# Editing a nanobody against a Burkholderiales carboxyltransferase domain-containing protein

The target was a carboxyltransferase domain-containing protein from Burkholderiales.

Target sequence: MNAPAVPRLHALGDAALLCELPPPATLAAQQRIWALAREAGAWPDVQEVLPGMNNLTLLFDPQQVDAGELELRVL

Starting nanobody, numbered sequentially along the chain: QVQLQESGGGLVQAGGSLRLSCAASERNFSIYIMGWFRQGPGKEREFAAAISWNGVVKYYADSVKGRFTISRDNDKNTVYLQMNSLKPDDTAVYYCAAIYDEPGIDPADPNSVNYWGQGTQVTVSS

The predicted pose of the binder on its target:
Amino acid sequence: MNAPAVPRLHALGDAALLCELPPPATLAAQQRIWALAREAGAWPDVQEVLPGMNNLTLLFDPQQVDAGELELRVL
Amino acid sequence: QVQLQESGGGLVQAGGSLRLSCAASERNFSIYIMGWFRQGPGKEREFAAAISWNGVVKYYADSVKGRFTISRDNDKNTVYLQMNSLKPDDTAVYYCAAIYDEPGIDPADPNSVNYWGQGTQVTVSS
């Protein structure tokens, strides 16, 4: 992995953001998911962070935070 | 030294639910990633779930995702595992785990665990 891959971002309804790294699912990609999860876990407007295989889901209250703001922070 | 005491295990029919608890003796409970690992008959100890110190980051093994929910109450020094839709393959001794929250730590790796509980048996009958 020579340069960091850009995650793909998907809104899941109005209260969740799915962040996916491009395939393949490698150890390096998974370590990046865990690092992002740890960082996002400290963000004040995120209610829950759910890392998975090659992806990360952020849960938030749409009345308190704009999904677009979170998307920019991920990127 | 952290002492961890699990409770809530038992015998349950497939499709049933159990809630495990793990009480910690350490006053600094809030500095740990807390987790649950399990060891089935003839198997190695495997990761089930973990939760960050503030409860925001939740990690699940693929085999339990959607069925198990981890939570914690830092005022009570307790971590919980709500287990729904139980299957016979969930039969195992479940161990509570405390993990120092350090950069780069993999909470799903049993070698990351600093303190283990004594375990509680969960048996799911078909």
């Amino acid at each position: 992995m020579n340069a960091p891959a850009v995650p793909r971002l998907h809104a899941l309804g109005d209260a969740a953001l799915l962040c996916e790294l491009p395939p393949p699912a490698t150890l390096a990609a998974q370590q990046r998911i865990w690092a992002l999860a740890r960082e996002a876990g400290a963000w004040p407007d995120v209610q829950e962070v759910l890392p998975g295989m090659n992806n990360l889901t952020l849960l938030f209250d749409p009345q308190q935070v704009d999904a677009g703001e979170l998307e920019l922070r991920v990127l | 030294q952290v002492q961890l005491q699990e409770s809530g295990g038992g015998l349950v029919q497939a499709g049933g639910s159990l809630r495990l608890s793990c009480a910690a003796s350490e006053r600094n409970f809030s500095i740990y990633i807390m987790g649950w690992f399990r060891q089935g008959p003839g198997k190695e100890r495997e990761f089930a779930a973990a939760i960050s110190w503030n409860g925001v980051v939740k990690y699940y093994a693929d085999s339990v995702k959607g069925r198990f929910t981890i939570s914690r109450d830092n005022d009570k020094n307790t971590v919980y595992l709500q287990m729904n839709s139980l299957k016979p393959d969930d039969t195992a001794v479940y161990y509570c785990a405390a993990i120092y929250d350090e950069p780069g730590i993999d909470p799903a790796d049993p070698n990351s665990v600093n303190y283990w509980g004594q375990g509680t048996q969960v048996t799911v009958s078909s």

All structures and binding outcomes reported here were predicted by computation, not measured.

## 1. N54D

The first candidate replaced Asn54 in the binder's CDR2, which formed a hydrogen bond to the backbone of target Gly41. Predicted affinity fell sharply relative to the starting design, and the candidate could not be placed reliably on the target. Aspartate matches asparagine in size but lacks its amide donor, so a lost bond to a backbone carbonyl was a plausible cause.

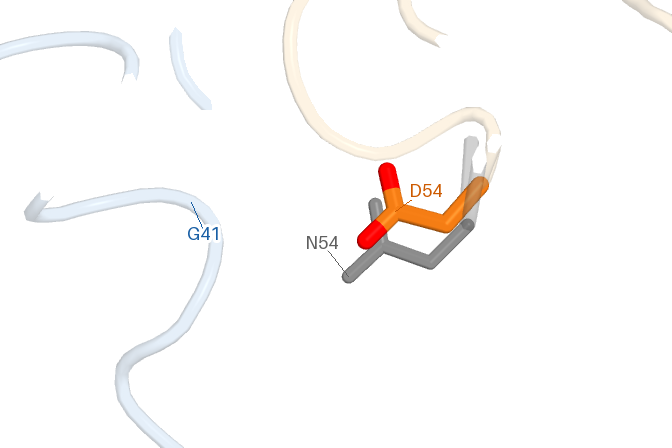
N54D beside target Gly41, with the old side chain in gray, the new one in orange and the target in blue. Throughout, dashed lines are the polar contacts of just the one model drawn; the text counts only contacts that most of the models share.

## 2. I105R

Binder Ile105, in CDR3, only grazed target Arg38. With arginine in its place, computed binding was essentially unchanged, and the starting design was retained. Arg105 made no lasting contact with the target, which suggested that the position was peripheral enough to accept very different side chains.

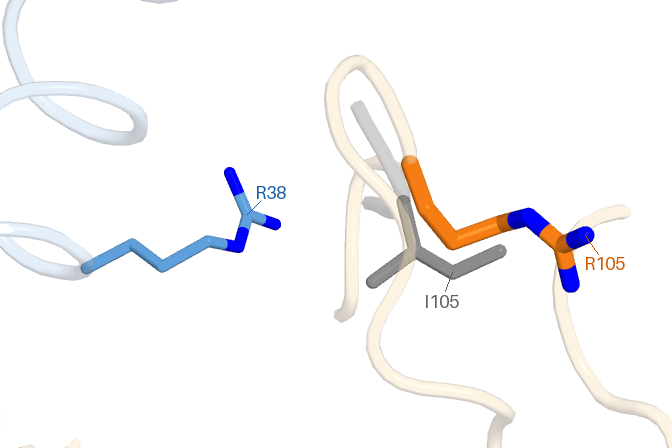
I105R shown with target Arg38.

## 3. V57P+D101V+D106N

Three binder residues changed together. Val57 in CDR2 rested against target Ala37, Val49 and Pro51. In CDR3, Asp101 held target Arg38 through a salt bridge and a backbone hydrogen bond, and Asp106 lay against target Trp34.

The candidate heavily underperformed the starting design in silico and gave no dependable binding geometry. Proline may have distorted CDR2, and valine could not form a salt bridge, but the individual effects were not separable.

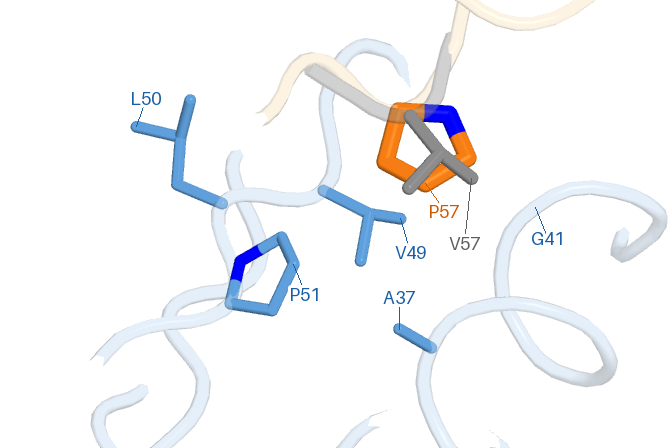
V57P, with the variant laid onto the earlier design's pose, among target Ala37, Gly41, Val49, Leu50 and Pro51.

## 4. P103D

This edit put an acid in place of binder Pro103, a CDR3 residue in marginal contact with target Arg38. Predicted affinity stayed level, and the edit was not kept. Asp103 did form a salt bridge with Arg38. The new pair may have added little because that arginine already had a partner in binder Asp101.

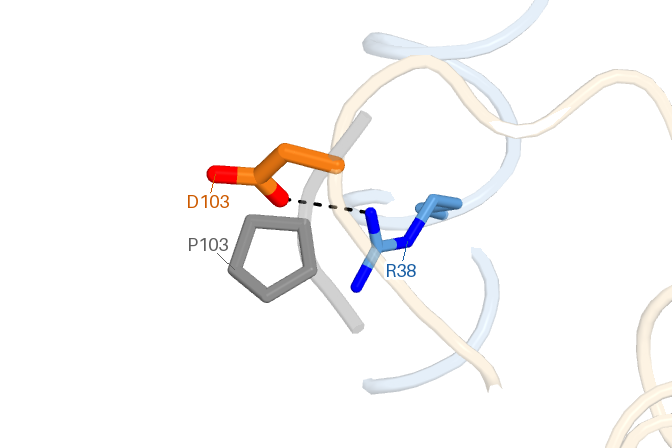
P103D shown with target Arg38.

## 5. V57T+K58R+P103W

Binder Val57 sat against target Ala37, Val49 and Pro51, while binder Pro103 brushed target Arg38. Lys58 in CDR2 lay along target Glu48, formed a salt bridge with it and shared a backbone hydrogen bond with target Val49.

Computed binding went down steeply from that of the starting design, and no trustworthy complex emerged. A threonine hydroxyl could have been costly in a nonpolar patch, although either of the other edits might also have contributed.

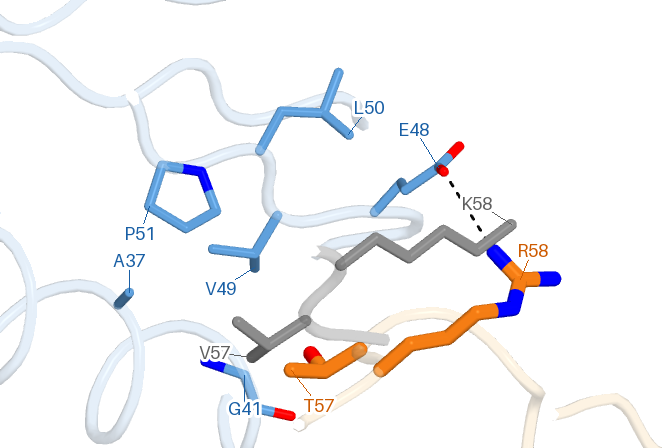
V57T+K58R shown with target Ala37, Gly41, Glu48, Val49, Leu50 and Pro51.

## 6. A108Y

Tyrosine replaced binder Ala108, a CDR3 residue with no consistent target contact. The candidate outperformed the starting design in silico and became the best design so far. Tyr108 now lay against target Trp34. Its aromatic ring probably reached an indole surface that the alanine methyl group was too short to cover, and as the only edit it could be credited with the gain.

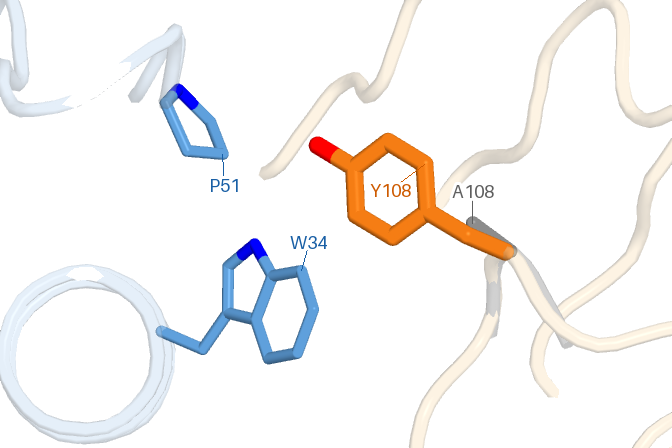
A108Y shown with target Trp34 and Pro51.

## 7. F29D+Y100R

Two aromatic binder residues, Phe29 in CDR1 and Tyr100 in CDR3, were exchanged for charged ones. Neither had touched the target persistently. Predicted affinity rose, and both edits were carried forward alongside A108Y. Asp29 and Arg100 also lacked stable target contacts, so the interface explained neither the gain nor which edit produced it.

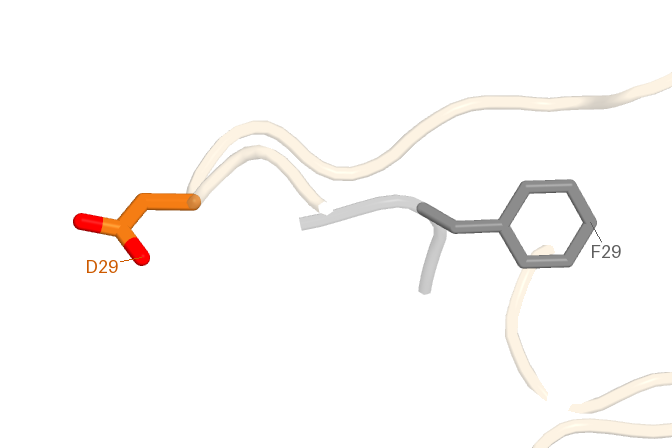
F29D, with the old binder laid onto the new pose and no target residue close enough to draw.

## 8. D101M+E102Q

This candidate neutralized two acids in the binder's CDR3: Asp101, which formed the salt bridge with target Arg38, and Glu102, which only skimmed that residue. Computed binding went down relative to the best design so far, and the pair was dropped. Neither Met101 nor Gln102 maintained a target contact. Loss of the charge pairing was the likeliest explanation, though the two edits were not tested apart.

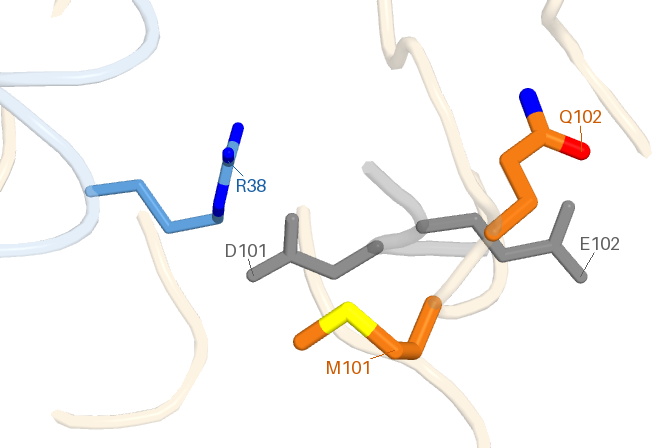
D101M+E102Q shown with target Arg38.

## 9. N54D

N54D was applied to the design carrying F29D+Y100R+A108Y, in which binder Asn54 still bonded to the backbone of target Gly41. A large fall in predicted affinity followed, and asparagine was retained. Asp54 kept only a faint contact with Gly41, without the hydrogen bond. This supported the inference that the site needed a donor.

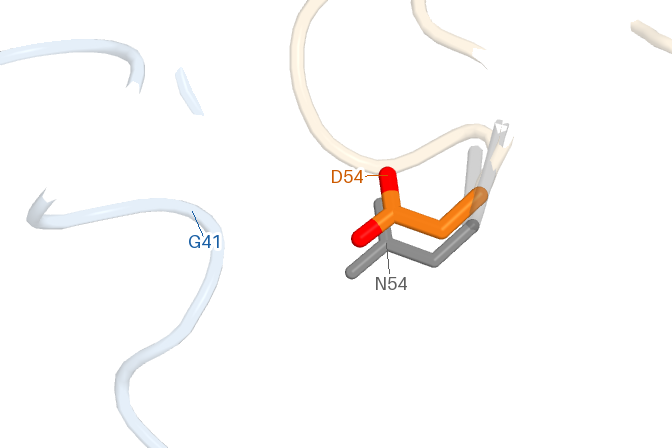
N54D shown with target Gly41.

## 10. P103A+D106S

In the binder's CDR3, Pro103 had a glancing contact with target Arg38, and Asp106 leaned on target Trp34. With smaller residues at both positions, the candidate underperformed the best design so far in silico and was set aside. Ala103 had no regular contact, and Ser106 scarcely reached Trp34. Because position 103 had earlier tolerated aspartate, reduced coverage of the tryptophan seemed the more likely cause, but that effect was not isolated.

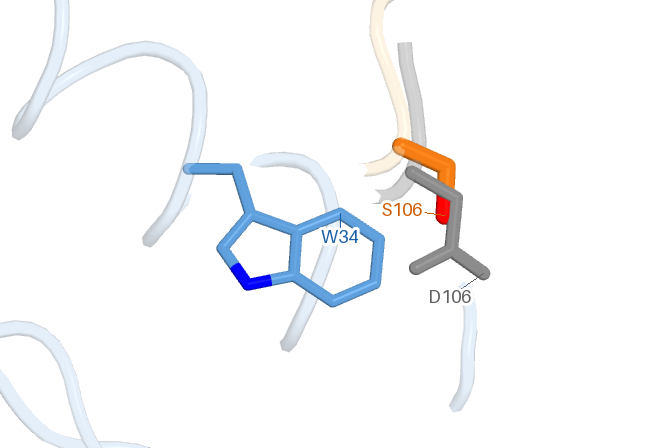
D106S shown with target Trp34.

## 11. V56I

Binder Val56, in CDR2, nestled against target Gly41 and Glu48 and made a backbone-to-backbone hydrogen bond with target Val49. Lengthening it to isoleucine left computed binding about where it was, so valine stayed. Ile56 preserved those interactions and also reached target Gln47. Both side chains are beta-branched and suit an extended backbone, which may have mattered more than the extra surface.

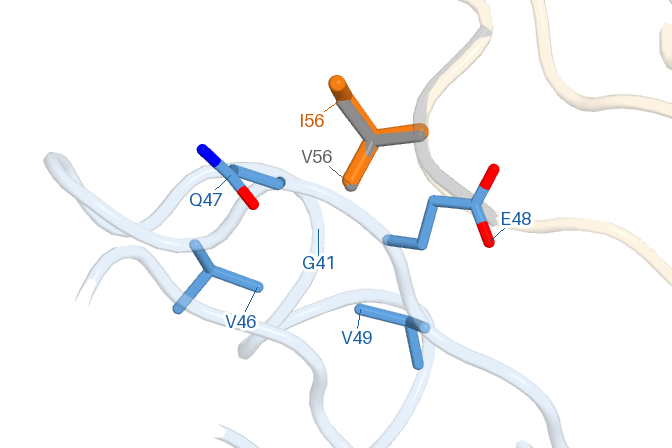
V56I shown with target Gly41, Val46, Gln47, Glu48 and Val49.

## 12. D101N

Binder Asp101, the salt-bridge partner of target Arg38, was converted to its neutral amide. Predicted affinity fell, and the edit was discarded. Asn101 still rested against Arg38, but the salt bridge was gone. Since the two side chains are nearly identical in shape, the comparison pointed to the negative charge as the useful feature.

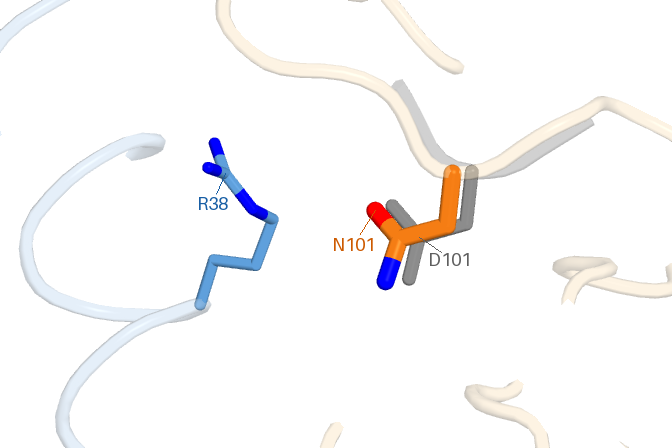
D101N shown with target Arg38.

## 13. D101W

The same binder aspartate, paired with target Arg38, was next replaced by tryptophan. Computed binding went far down, leaving the best design so far in place. Trp101 lay against Arg38 and made a backbone hydrogen bond to it, but these contacts apparently could not substitute for the ion pair. The penalty exceeded that of asparagine, perhaps because the loop had to accommodate a bulky ring as well as lose its charge.

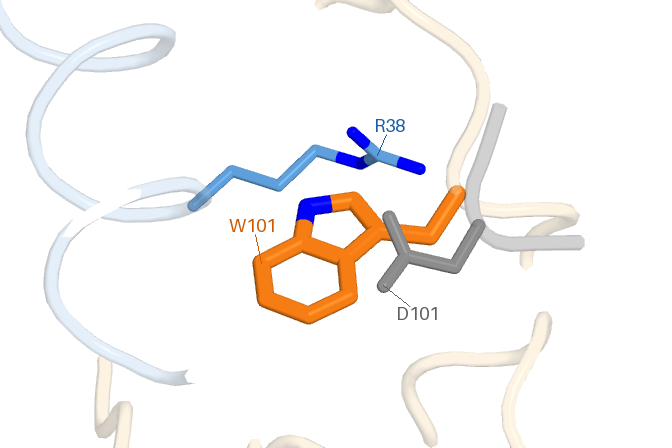
D101W shown with target Arg38.

## 14. K58R+P107H

Binder Lys58 engaged target Glu48 through side-chain contact and a salt bridge, and target Val49 through the backbone. Binder Pro107, in CDR3, had no sustained contact. The double edit underperformed in silico and was not adopted.

Arg58 reproduced the lysine's interactions, and His107 gained contact with target Trp34, so the contacts did not account for the loss. Removing proline may have loosened CDR3, or arginine may have fitted less well beside the target strand.

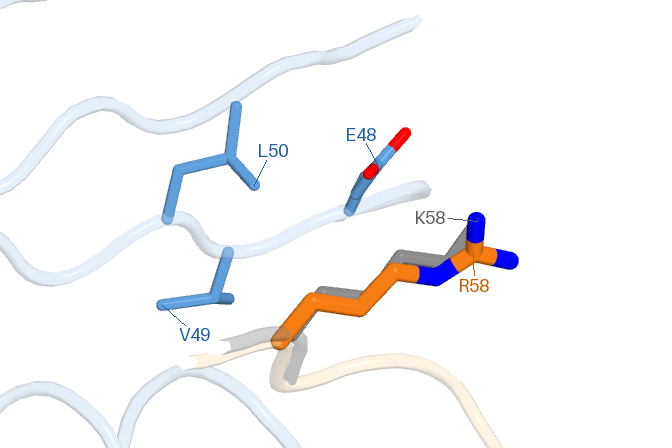
K58R shown with target Glu48, Val49 and Leu50.

## 15. N54R+V56A+V57Y

All three edits lay in the binder's CDR2. Asn54 bonded to the backbone of target Gly41, Val56 contacted target Gly41, Glu48 and the Val49 backbone, and Val57 covered target Ala37, Val49 and Pro51.

Predicted affinity fell far below that of the best design so far, and the candidate, which lacked a well-defined binding mode, was rejected. Two larger side chains and one smaller one probably spoiled the close fit of this segment, though no single edit could be blamed.

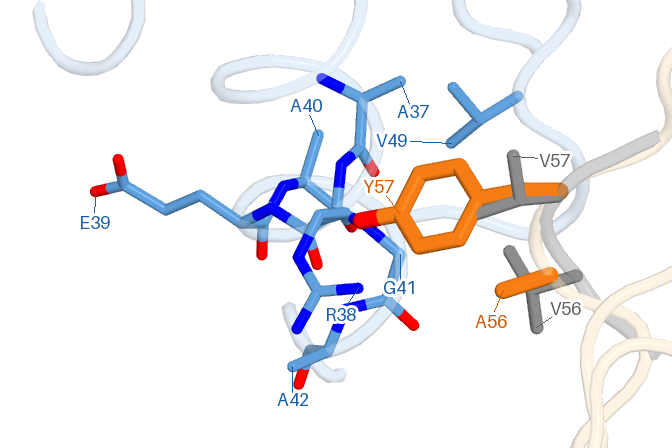
V56A+V57Y, with the variant laid onto the earlier design's pose, among target Ala37, Arg38, Glu39, Ala40, Gly41, Ala42 and Val49.

## 16. V56I+D101F+E102Q

This candidate altered binder Val56, which adjoined target Gly41, Glu48 and Val49, along with binder Asp101 and Glu102, which respectively paired with and lightly touched target Arg38. It underperformed in silico by a wide margin, and none of its edits was kept. Its position on the target was uncertain. V56I alone had been neutral, so suspicion fell on the CDR3 edits, consistent with the earlier cost of a large aromatic residue at position 101.

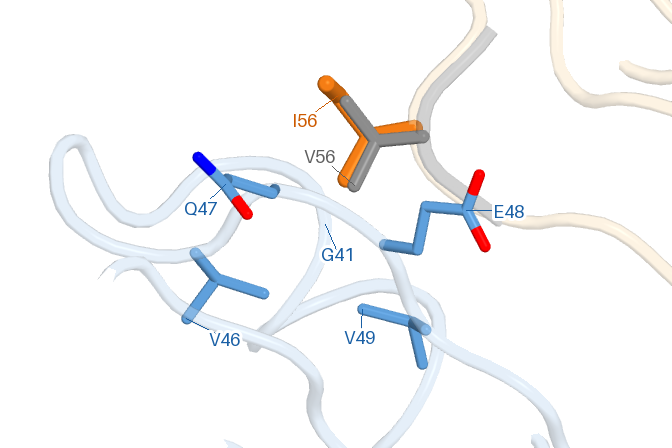
V56I shown with target Gly41, Val46, Gln47, Glu48 and Val49.

## 17. I33L+I105R+N114D

Binder Ile33 in CDR1 and Asn114 in CDR3 had no stable target contacts, and binder Ile105 just reached target Trp34 and Arg38. Computed binding went up, and the candidate became the best design so far with all three edits.

Leu33 and Asp114 made no regular contacts either, and Arg105 only brushed Trp34. Elsewhere, however, binder Tyr32 settled against target Arg38, and binder Tyr59 against target Trp34. The benefit may therefore have been indirect, through a shift in the loops. I105R alone had been neutral in the starting design, and the share of each edit here remained unknown.

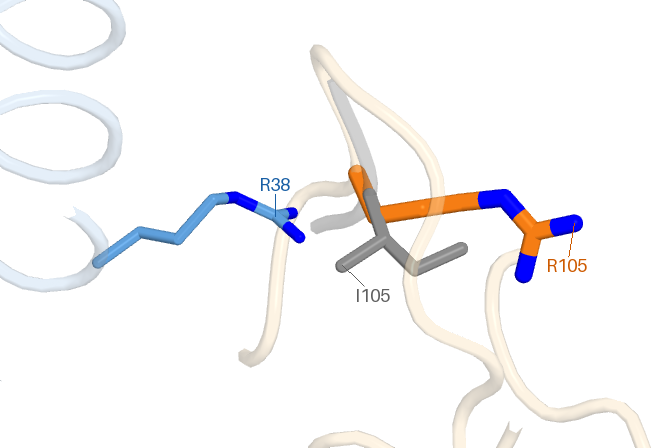
I105R shown with target Arg38.

## 18. N28D+S52A

The edited binder residues, Asn28 in CDR1 and Ser52 in CDR2, both lacked persistent contact with the target. Predicted affinity fell, and the pair was not carried forward. Asp28 and Ala52 were likewise out of steady contact, so the interface offered no direct explanation. One possibility was that an original polar side chain had helped to support its loop.

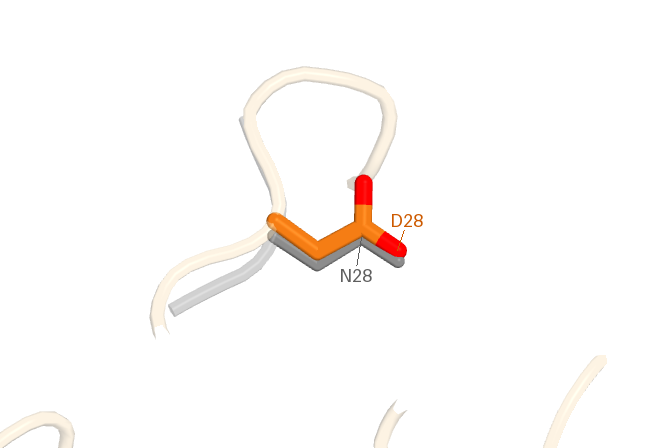
N28D, with no target residue close enough to draw.

## 19. N54D

N54D was introduced into the design from candidate 17, where binder Asn54 retained its hydrogen bond to the backbone of target Gly41. Computed binding went down, and the edit was again left out. Asp54 merely grazed Gly41. The penalty was smaller than in the two earlier backgrounds, but its direction again fitted the loss of a hydrogen-bond donor.

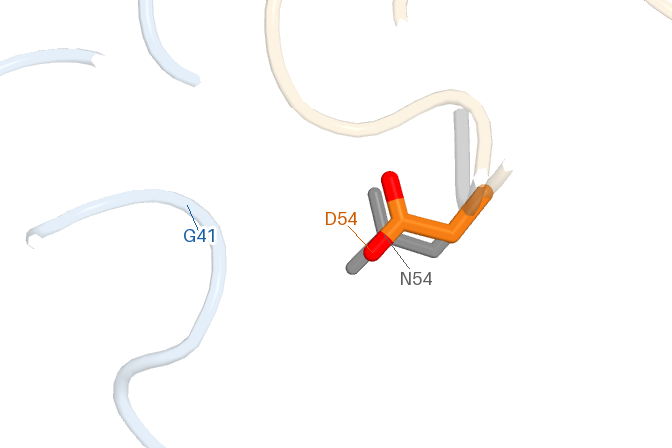
N54D shown with target Gly41.

## Final design and what the predictions favor

Candidate 17 was the best design overall, carrying F29D+I33L+Y100R+I105R+A108Y+N114D. It outperformed the starting design in silico by a large margin, although its interface was modelled with only moderate confidence.

Final sequence: QVQLQESGGGLVQAGGSLRLSCAASERNDSIYLMGWFRQGPGKEREFAAAISWNGVVKYYADSVKGRFTISRDNDKNTVYLQMNSLKPDDTAVYYCAAIRDEPGRDPYDPNSVDYWGQGTQVTVSS

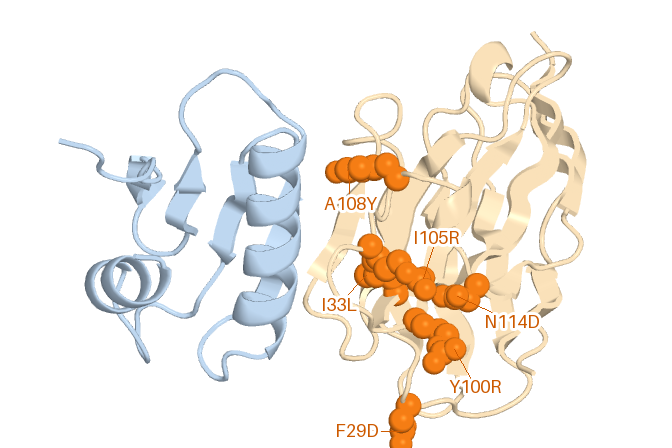
The whole final complex, with the target in pale blue, the binder in pale orange and side chains that differ from the start as orange spheres.

The predictions favored keeping the binder's original CDR2. Asn54 supplied an amide for the backbone of target Gly41, while binder Val56 and Lys58 paired backbone to backbone with target Val49. Position 56 accepted either valine or isoleucine. Binder Val57 provided a compact nonpolar group for target Ala37, Val49 and Pro51, and binder Lys58 a positive charge for target Glu48.

On the target helix, the predictions favored a negative charge at Arg38 and broad coverage of Trp34. Binder Asp101 provided the charge, with binder Tyr32 lying against the same arginine. Binder Tyr59, Asp106, Pro107 and Tyr108 covered the tryptophan, and the aromatic ring at 108 was the only gain traced to a single edit.

The predictions argued against aspartate at binder position 54 and against neutral replacements at 101, especially bulky ones. Changes at 57, 58 and 106 also accompanied losses, though only in combination with other edits. An added contact did not by itself raise predicted affinity, as P103D and V56I showed, while edits with no direct target contact moved it in both directions.